User: What is the target, and where does the binder sit on it?

Target sequence: MTTVTTGQAQQYAKPLPRATPDSEPYWQHLKEHRLHIQRCTGCGKFRMYPRPMCDQCYSFEHEWVPASGKGTIYSWGVVHQPVHPAWREEFPFAIVEVELEEGVRLRATMVDVPSEQLSIGMPVEIVYDDVTDEVTLPRFRRAL

Starting binder: GEYEEGAEIFPFILELHFRGEVYIYLFEVRLKDKEFTILRIIQLSDNPKDPDARDEARRIAETALDIAATLYFQ

This is the structural model for those sequences.
């Protein structure tokens, strides 16, 4: 790592997701700054998060479909840790649930909007956060 | 309060904004050996008594805290 301001896995205070065989393509595309979602080739249903079997038709056959990364806020939660002083600077924070244009939901943090300014139906778009050389997390920002 | 001595049990508060309501949950969480376990979820807020909305809100709250755990504790 040539830039050490953030993103060093050993100094990064937060855990990183681990890909499973079923989710590996999702994380690979995120590293390329692309969002892909699963679609069942047996019945055409989109799903989120990656799973081996369609819950509608029970097919194990699927494809990865590029998604726009655009959607609207469906709900959000603000997480507080009221008693532990060691975590004071990391809390509170918001996790948004975004309904993507494709009809599935993705959860992430916002990069630019304080939690008190969030609203149901707010248009948002994906931002790719390269937290380490190997891991990119999806985030959202307010869209027009 | 009810936290065991010597264990790493922590309260988290989730303020969930869903369908024009605000749901407040207390999560009691064990953090041990980089494992995150939700021990108990208690709704602190009084919300309208639509059981379908309350059930969905609770499912969303559990998922939001799992994501927070991924971001901060695992």
């Amino acid at each position: 790592m040539t830039t050490v301001t953030t993103g060093q896995a050993q100094q990064y205070a937060k855990p990183l997701p681990r890909a499973t065989p079923d989710s590996e393509p999702y994380w690979q595309h995120l590293k390329e700054h692309r969002l892909h979602i699963q679609r069942c080739t047996g019945c055409g249903k989109f799903r989120m998060y990656p799973r081996p079997m369609c819950d509608q038709c029970y097919s194990f056959e699927h494809e990865w479909v590029p998604a726009s990364g655009k959607g609207t806020i469906y709900s959000w939660g603000v997480v507080h840790q009221p008693v532990h002083p060691a975590w004071r600077e990391e809390f509170p924070f918001a996790i948004v649930e975004v309904e993507l244009e494709e009809g599935v939901r993705l959860r992430a943090t916002m990069v630019d909007v304080p939690s008190e300014q969030l609203s149901i139906g707010m248009p948002v778009e994906i931002v790719y956060d390269d937290v380490t050389d190997e891991v990119t997390l999806p985030r959202f920002r307010r869209a027009l | 309060g009810e936290y065991e001595e010597g264990a790493e049990i922590f309260p988290f508060i989730l303020e969930l904004h869903f369908r024009g309501e605000v749901y407040i949950y207390l999560f009691e969480v064990r953090l041990k050996d980089k494992e995150f376990t939700i021990l108990r979820i208690i709704q602190l807020s009084d919300n309208p008594k639509d059981p379908d909305a309350r059930d969905e809100a609770r499912r969303i709250a559990e998922t939001a805290l799992d994501i927070a755990a991924t971001l901060y504790f695992q």

Reply: The target is a Zn-ribbon domain-containing OB-fold protein. The 74-residue minibinder pairs its first strand with the target strand running through Trp76, Val78 and His80. Its second helix lies against target Phe93, Ile95 and Arg107, near a loop bearing Trp87. All structures and outcomes here are computed, not measured, and real binding may differ.

User: Should T63E go into the affinity-maturation round?

Reply: Optional; predicted binding seems unaffected. In the binder's second helix, Thr63 rests against target Arg107. Glutamate keeps that contact and adds a salt bridge, but also approaches the negative charge of target Glu97, so attraction and repulsion may cancel. The starting design remains the parent sequence, on which the next variant is built.

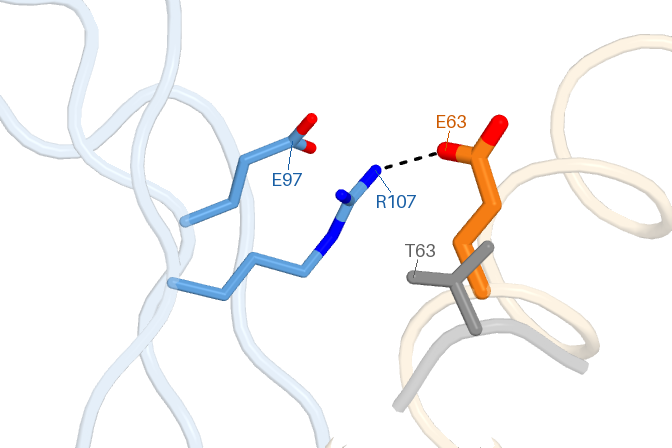
T63E beside target Glu97 and Arg107, with the old side chain gray, the new one orange and target residues blue. Each close-up shows one of several predicted models, with close polar atoms joined by dashes; the discussion ignores those that don't recur across predictions.

User: Would you expect A68R with L71E to loosen the binder's hold?

Reply: No, the predicted hold is about the same. Both lie in the second helix. Arg68 keeps alanine's contact with target Phe93 and pairs with target Glu90, though close to the positive Lys14. Glu71, replacing a leucine that only grazes the target, meets its Leu137 and forms a salt bridge with its Arg139. The binder shifts and sheds contacts elsewhere, perhaps offsetting these additions. Neither replacement is kept.

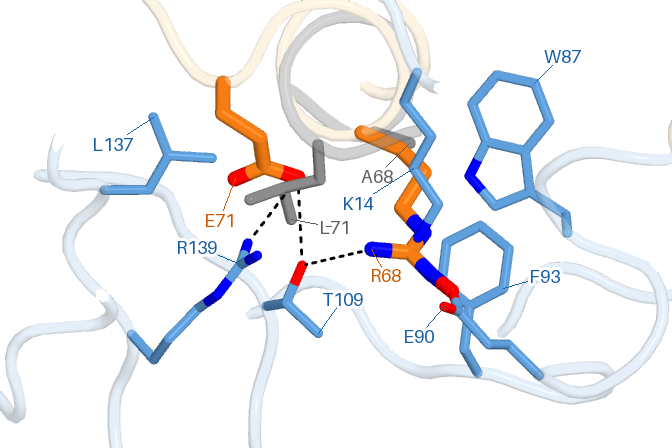
A68R and L71E near target Lys14, Glu90, Phe93 and Arg139, with the old binder overlaid on the new pose.

User: Would P11Q with H17V be a gain or a loss?

Reply: A large predicted loss. Both sit in the binder's first strand, where Pro11 makes a backbone hydrogen bond to target Gln81 and touches Val83, while His17 pairs backbones with target Trp76 and leans against it. The variant cannot be placed reliably on the target, so there are no new contacts to interpret, and neither replacement can be blamed alone.

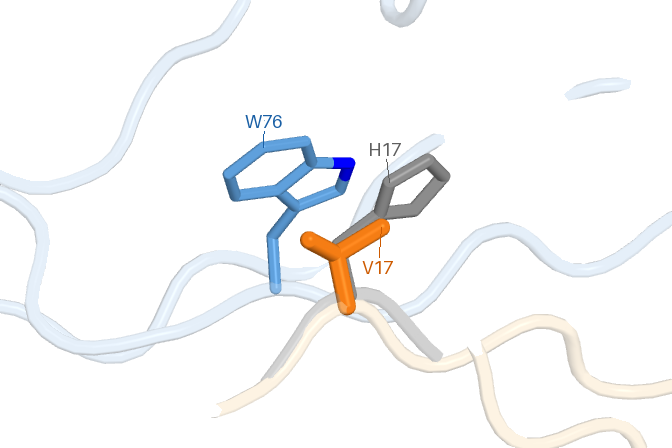
H17V beside target Trp76.

User: Gain, loss or no change from F12N?

Reply: A predicted loss. The binder's Phe12, in the same strand, nestles against target Gln81, Trp87 and Phe91. Asparagine touches only target Pro82, and the binder's Glu15 also loses its packing against target Val78. A small polar side chain probably cannot cover this aromatic patch as the ring does.

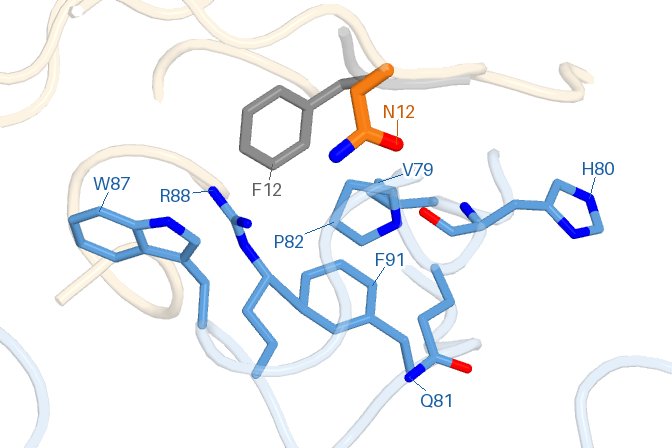
F12N among target Gln81, Pro82, Trp87 and Phe91.

User: Tell me plainly whether E15D helps or harms predicted binding.

Reply: Neither, really, in the prediction. The shorter aspartate gives up glutamate's packing against target Val78, but preserves the backbone pairing with it and the hydrogen bond to target His80. Those bonds seem to matter more than side-chain length here. The parent sequence stands.

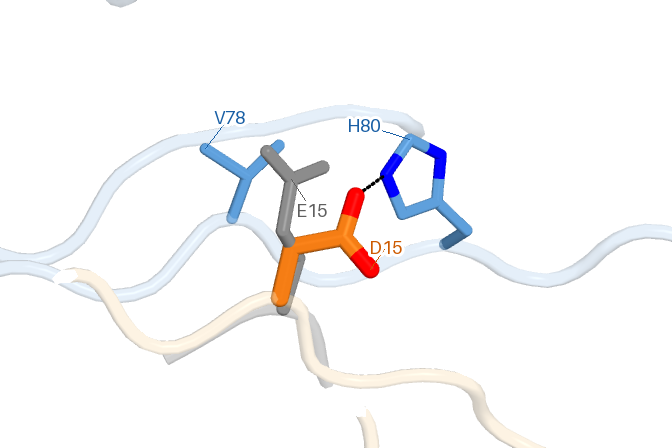
E15D beside target Val78 and His80.

User: Should L31F with I60M go into affinity maturation?

Reply: Optional; computed binding hardly moves. In the binder's second strand, Leu31 touches target Trp87, whereas phenylalanine finds no lasting partner. In the second helix, Met60 reaches target Glu97 and Arg107, improving on isoleucine's glancing contact. With small losses elsewhere, this looks like an even trade, and neither is adopted.

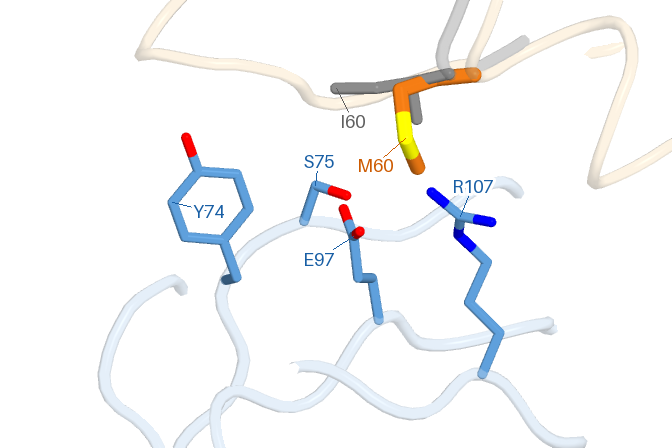
I60M near target Tyr74, Ser75, Glu97 and Arg107.

User: Would you expect F10Y with Y72L to weaken the hold?

Reply: No, the modelled hold is essentially unchanged. On the first strand, Tyr10 retains phenylalanine's contact with target His84 but loses Trp87. At the end of the second helix, Leu72 exchanges tyrosine's contacts with target Lys14, Glu90 and Phe93 for one with Phe91. The pair is tolerated but not carried forward.

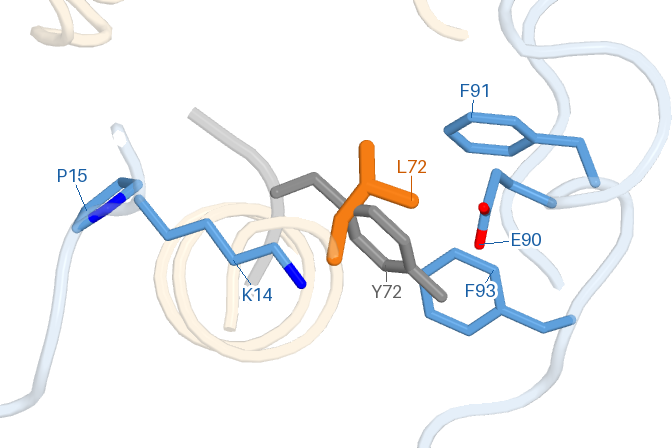
Y72L near target Lys14, Glu90, Phe91 and Phe93.

User: Would I9L be a gain or a loss?

Reply: Neither one, by prediction. Although position 9 belongs to the binder's first strand, neither isoleucine nor the similar leucine engages the target steadily. The parent sequence stays.

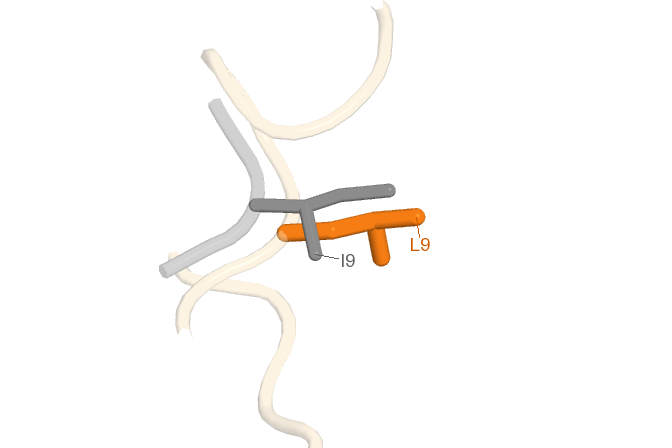
I9L, with no target residue close enough to be drawn.

User: Gain, loss or no change from R59M with Y72W?

Reply: A predicted gain, and this variant becomes the parent sequence. Position 59 in the second helix has no stable target contact as arginine or methionine. Trp72 leaves tyrosine's partners, target Lys14, Glu90 and Phe93, for target Pro15. The binder shifts, and its Glu35 and Asp66 form salt bridges with target Arg18 and Arg107 respectively, while its Thr63 and Ile67 lose Arg107. The new placement may explain the gain, but neither replacement can be credited separately.

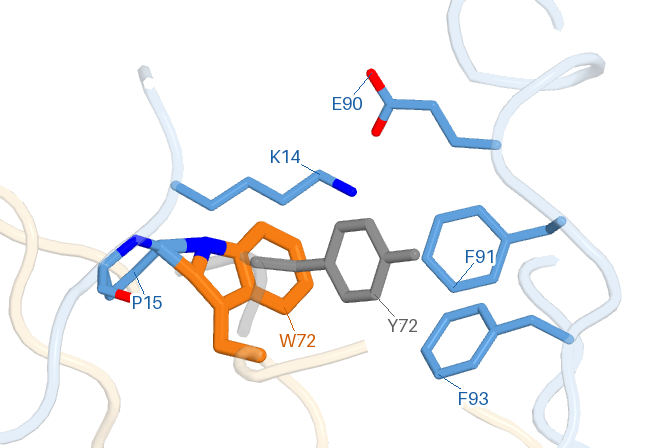
Y72W near target Lys14, Pro15, Glu90 and Phe93.

User: Plainly, does I67F help or harm predicted binding?

Reply: It helps, according to the prediction, and joins the parent sequence. The binder's Ile67, in the second helix, touches target Trp76, Gly77 and Ile95. Phenylalanine keeps Ile95 and extends to target Arg107 and Ala108. The pose moves again, sacrificing the binder's Glu35 salt bridge but bringing its Thr63 against target Arg107 and its Ala68 against target Phe93. The larger ring plausibly seats the helix better in this arrangement.

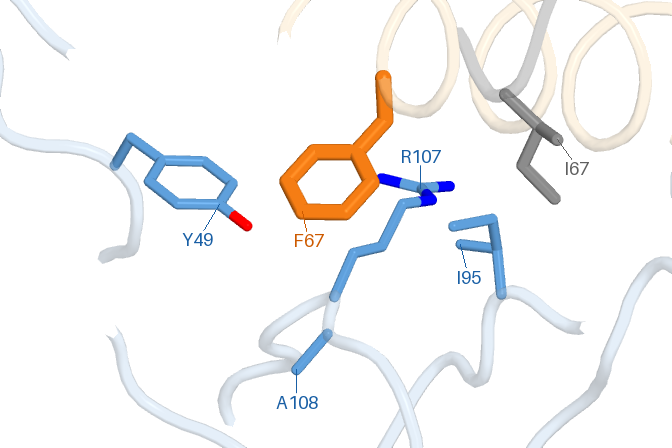
I67F near target Ile95, Arg107 and Ala108, with the old binder overlaid on the new pose.

User: Should L16R, E56Q, I60M and Q74S go into affinity maturation together?

Reply: No; they seem to undermine predicted binding severely. All replace residues that only brush the target. In the first strand, Arg16 gains a hydrogen bond to target Ser75 and a salt bridge with Glu97. In the helix, Gln56 has no steady partner and Met60 meets target Trp76 and Ile95, while the terminal Ser74 reaches target Thr132. But the binder shifts, its Pro11 losing the bond to target Gln81 and its Phe12 leaving target Gln81 and Phe91. The additions apparently cannot compensate, though no single culprit emerges.

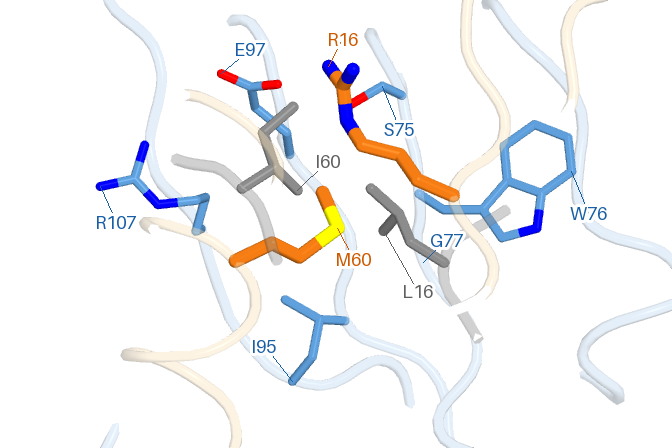
L16R and I60M near target Ser75, Trp76, Ile95 and Glu97, with the old binder overlaid on the new pose.

User: Would you expect F12Y, F67I, L71F and F73L to loosen the hold?

Reply: Yes, the predicted hold loosens greatly. Tyr12 keeps target Gln81 and Phe91 but loses Trp87, as does Leu73 in the binder's tail. Ile67 gives up target Ala108, while Phe71 gains packing against target Leu137. Undoing the favorable I67F and retreating from that tryptophan are both plausible costs, but this variant cannot separate them.

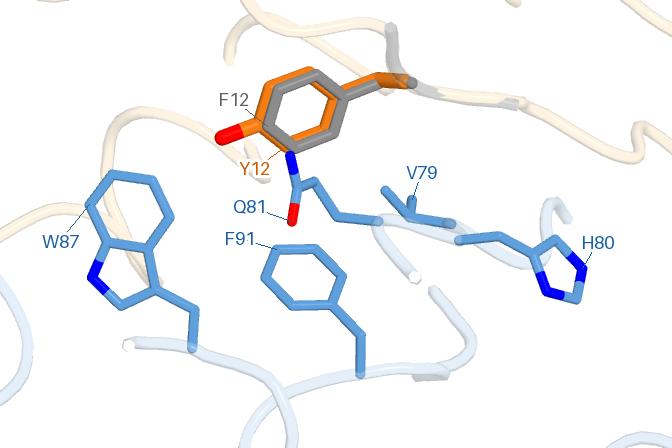
F12Y near target Gln81, Trp87 and Phe91.

User: Would T70I be a gain or a loss?

Reply: A predicted loss. Late in the second helix, threonine and isoleucine alike only skim target Pro15. Elsewhere, the binder's Glu56 gains a hydrogen bond to target Tyr74, and its Thr63 trades packing on target Arg107 for a hydrogen bond. These contacts do not explain the decline.

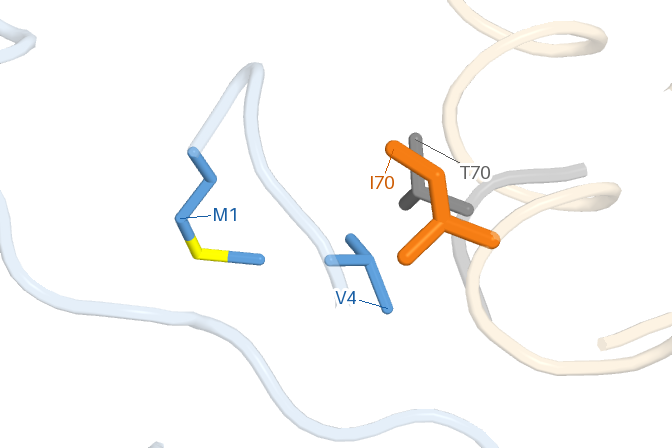
T70I with target Met1 and Val4.

User: Gain, loss or no change from P11G, T70I, L71K and W72Y together?

Reply: A predicted gain, and all four enter the parent sequence. The binder settles into a new pose, where Gly11 pairs backbones with target Val83 in place of proline's bond to Gln81. Unlike proline, glycine has a backbone NH to donate. Ile70 now nestles among target Leu16, Pro17, Val135 and Leu137. Lys71, replacing a loosely engaged leucine, forms a salt bridge with target Glu89 and touches Val131.

In the preceding pose, the binder's Trp72 lies against target Lys14, Trp87, Glu90, Phe91 and Phe93. Tyr72 instead follows the target loop from Trp87 to Glu89, hydrogen bonding to the latter. No replacement earns sole credit. Since T70I alone is unfavorable, any benefit from it probably depends on a pose that offers it hydrophobic partners.

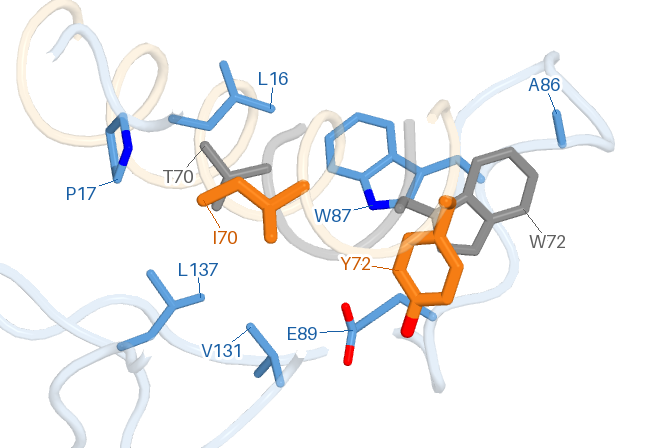
T70I and W72Y near target Leu16, Pro17, Trp87, Glu89 and Leu137, with the old binder overlaid on the new pose.

User: Tell me plainly whether L14N with D33M helps or harms predicted binding.

Reply: It does great harm in the prediction. The binder's Leu14 lies over target Gly77 and Val79, whereas asparagine makes only faint contact with that strand. Loop position 33 stays disengaged with either side chain. The pose shifts, and the binder's Phe10 and Ile13 lose packing too. Putting a polar group on this nonpolar surface is the likelier cause, though it is not tested alone.

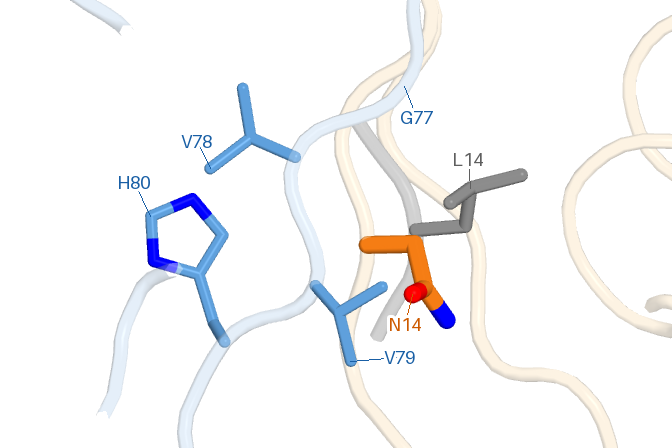
L14N beside target Gly77, Val78, Val79 and His80.

User: Should E15N, F36K, M59L and I70A go into affinity maturation?

Reply: No; they seem to weaken predicted binding. Asn15 keeps the backbone pairing with target Val78 but loses the packing there and the hydrogen bond to His80, which aspartate preserves. Ala70 abandons isoleucine's whole hydrophobic cluster. Leu59 still touches target Arg107 but lacks the backbone hydrogen bond that Met59 makes in the parent sequence. Position 36, in the third strand, has no steady partner either way. The binder also shifts off target His84, so the cost may be shared.

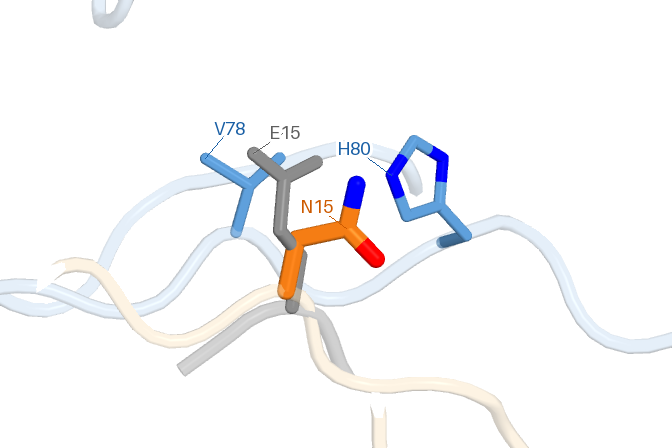
E15N beside target Val78 and His80.

User: Would you expect F12N with I13V to loosen the hold?

Reply: Yes, the modelled hold is far looser. Asn12 trades phenylalanine's packing on target Val79, Pro82 and Trp87 for contact with Gln81 and Val83, including a hydrogen bond to the Gln81 backbone. Val13 loses isoleucine's backbone pairing and packing with target His80. The binder shifts, and its Glu8 and Phe10 leave target His84. F12N is already unfavorable alone in the starting design, but the share due to I13V is unknown.

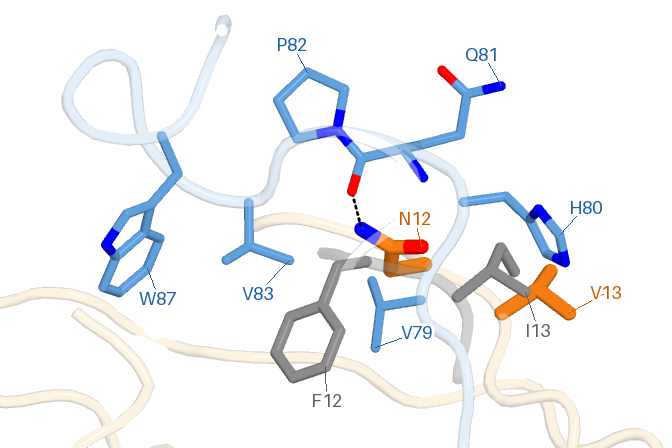
F12N and I13V near target Val79, His80, Gln81, Pro82, Val83 and Trp87.

User: Would E56K with F67E be a gain or a loss?

Reply: Neither one, by prediction, so the parent sequence stays. The binder's Glu56 hydrogen bonds to target Ser75 but sits near the like-charged Glu97. Lysine gives up that bond for a salt bridge with Glu97, while approaching target Arg105. Phe67, which in this pose covers target Ala108, Thr109, Leu137 and Pro138, becomes a glutamate that keeps Leu137, hydrogen bonds to Thr109 and pairs with Arg139. Polar contacts may make up for the lost ring, or one replacement may mask the other.

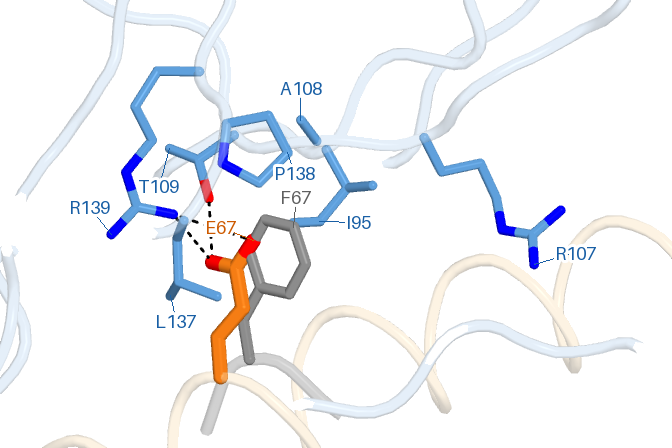
F67E near target Ala108, Thr109, Leu137, Pro138 and Arg139.

User: Which design comes out best, and what does this target want?

Reply: The best is the variant made with P11G, T70I, L71K and W72Y, which inherits R59M and I67F and restores the original Tyr72. It is predicted to bind far better than the start, with a confidently modelled interface.

Final binder: GEYEEGAEIFGFILELHFRGEVYIYLFEVRLKDKEFTILRIIQLSDNPKDPDARDEARMIAETALDFAAIKYFQ

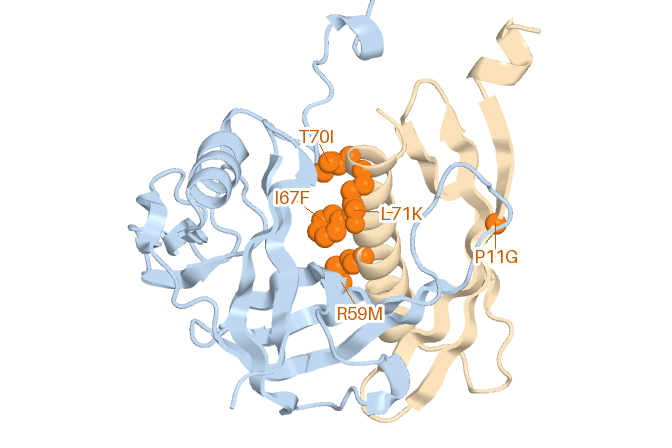
The final complex, with the target pale blue, the binder pale orange and side chains that differ from the start as orange spheres.

The predictions favor a binder strand whose positions 11, 13, 15 and 17 pair backbones with target Val83, His80, Val78 and Trp76 respectively. Along it, they favor phenylalanine at 12 against target Trp87, a nonpolar residue at 14 over target Gly77 and Val79, and an acidic residue at 15 bonding to target His80.

On the helix, they favor methionine at 59 beside target Arg107, and phenylalanine over isoleucine at 67, although glutamate there is tolerated alongside Lys56. The best pose combines Gly11 with a hydrophobic Ile70 against target Leu16, Pro17, Val135 and Leu137, and with Lys71 and Tyr72 bonding to target Glu89.

They argue against asparagine at 12, and less directly at 14, and against changes that disrupt the strand pairing. They also caution against relying on new salt bridges near like charges, or on a replacement like T70I without the accompanying changes that bring it to the target.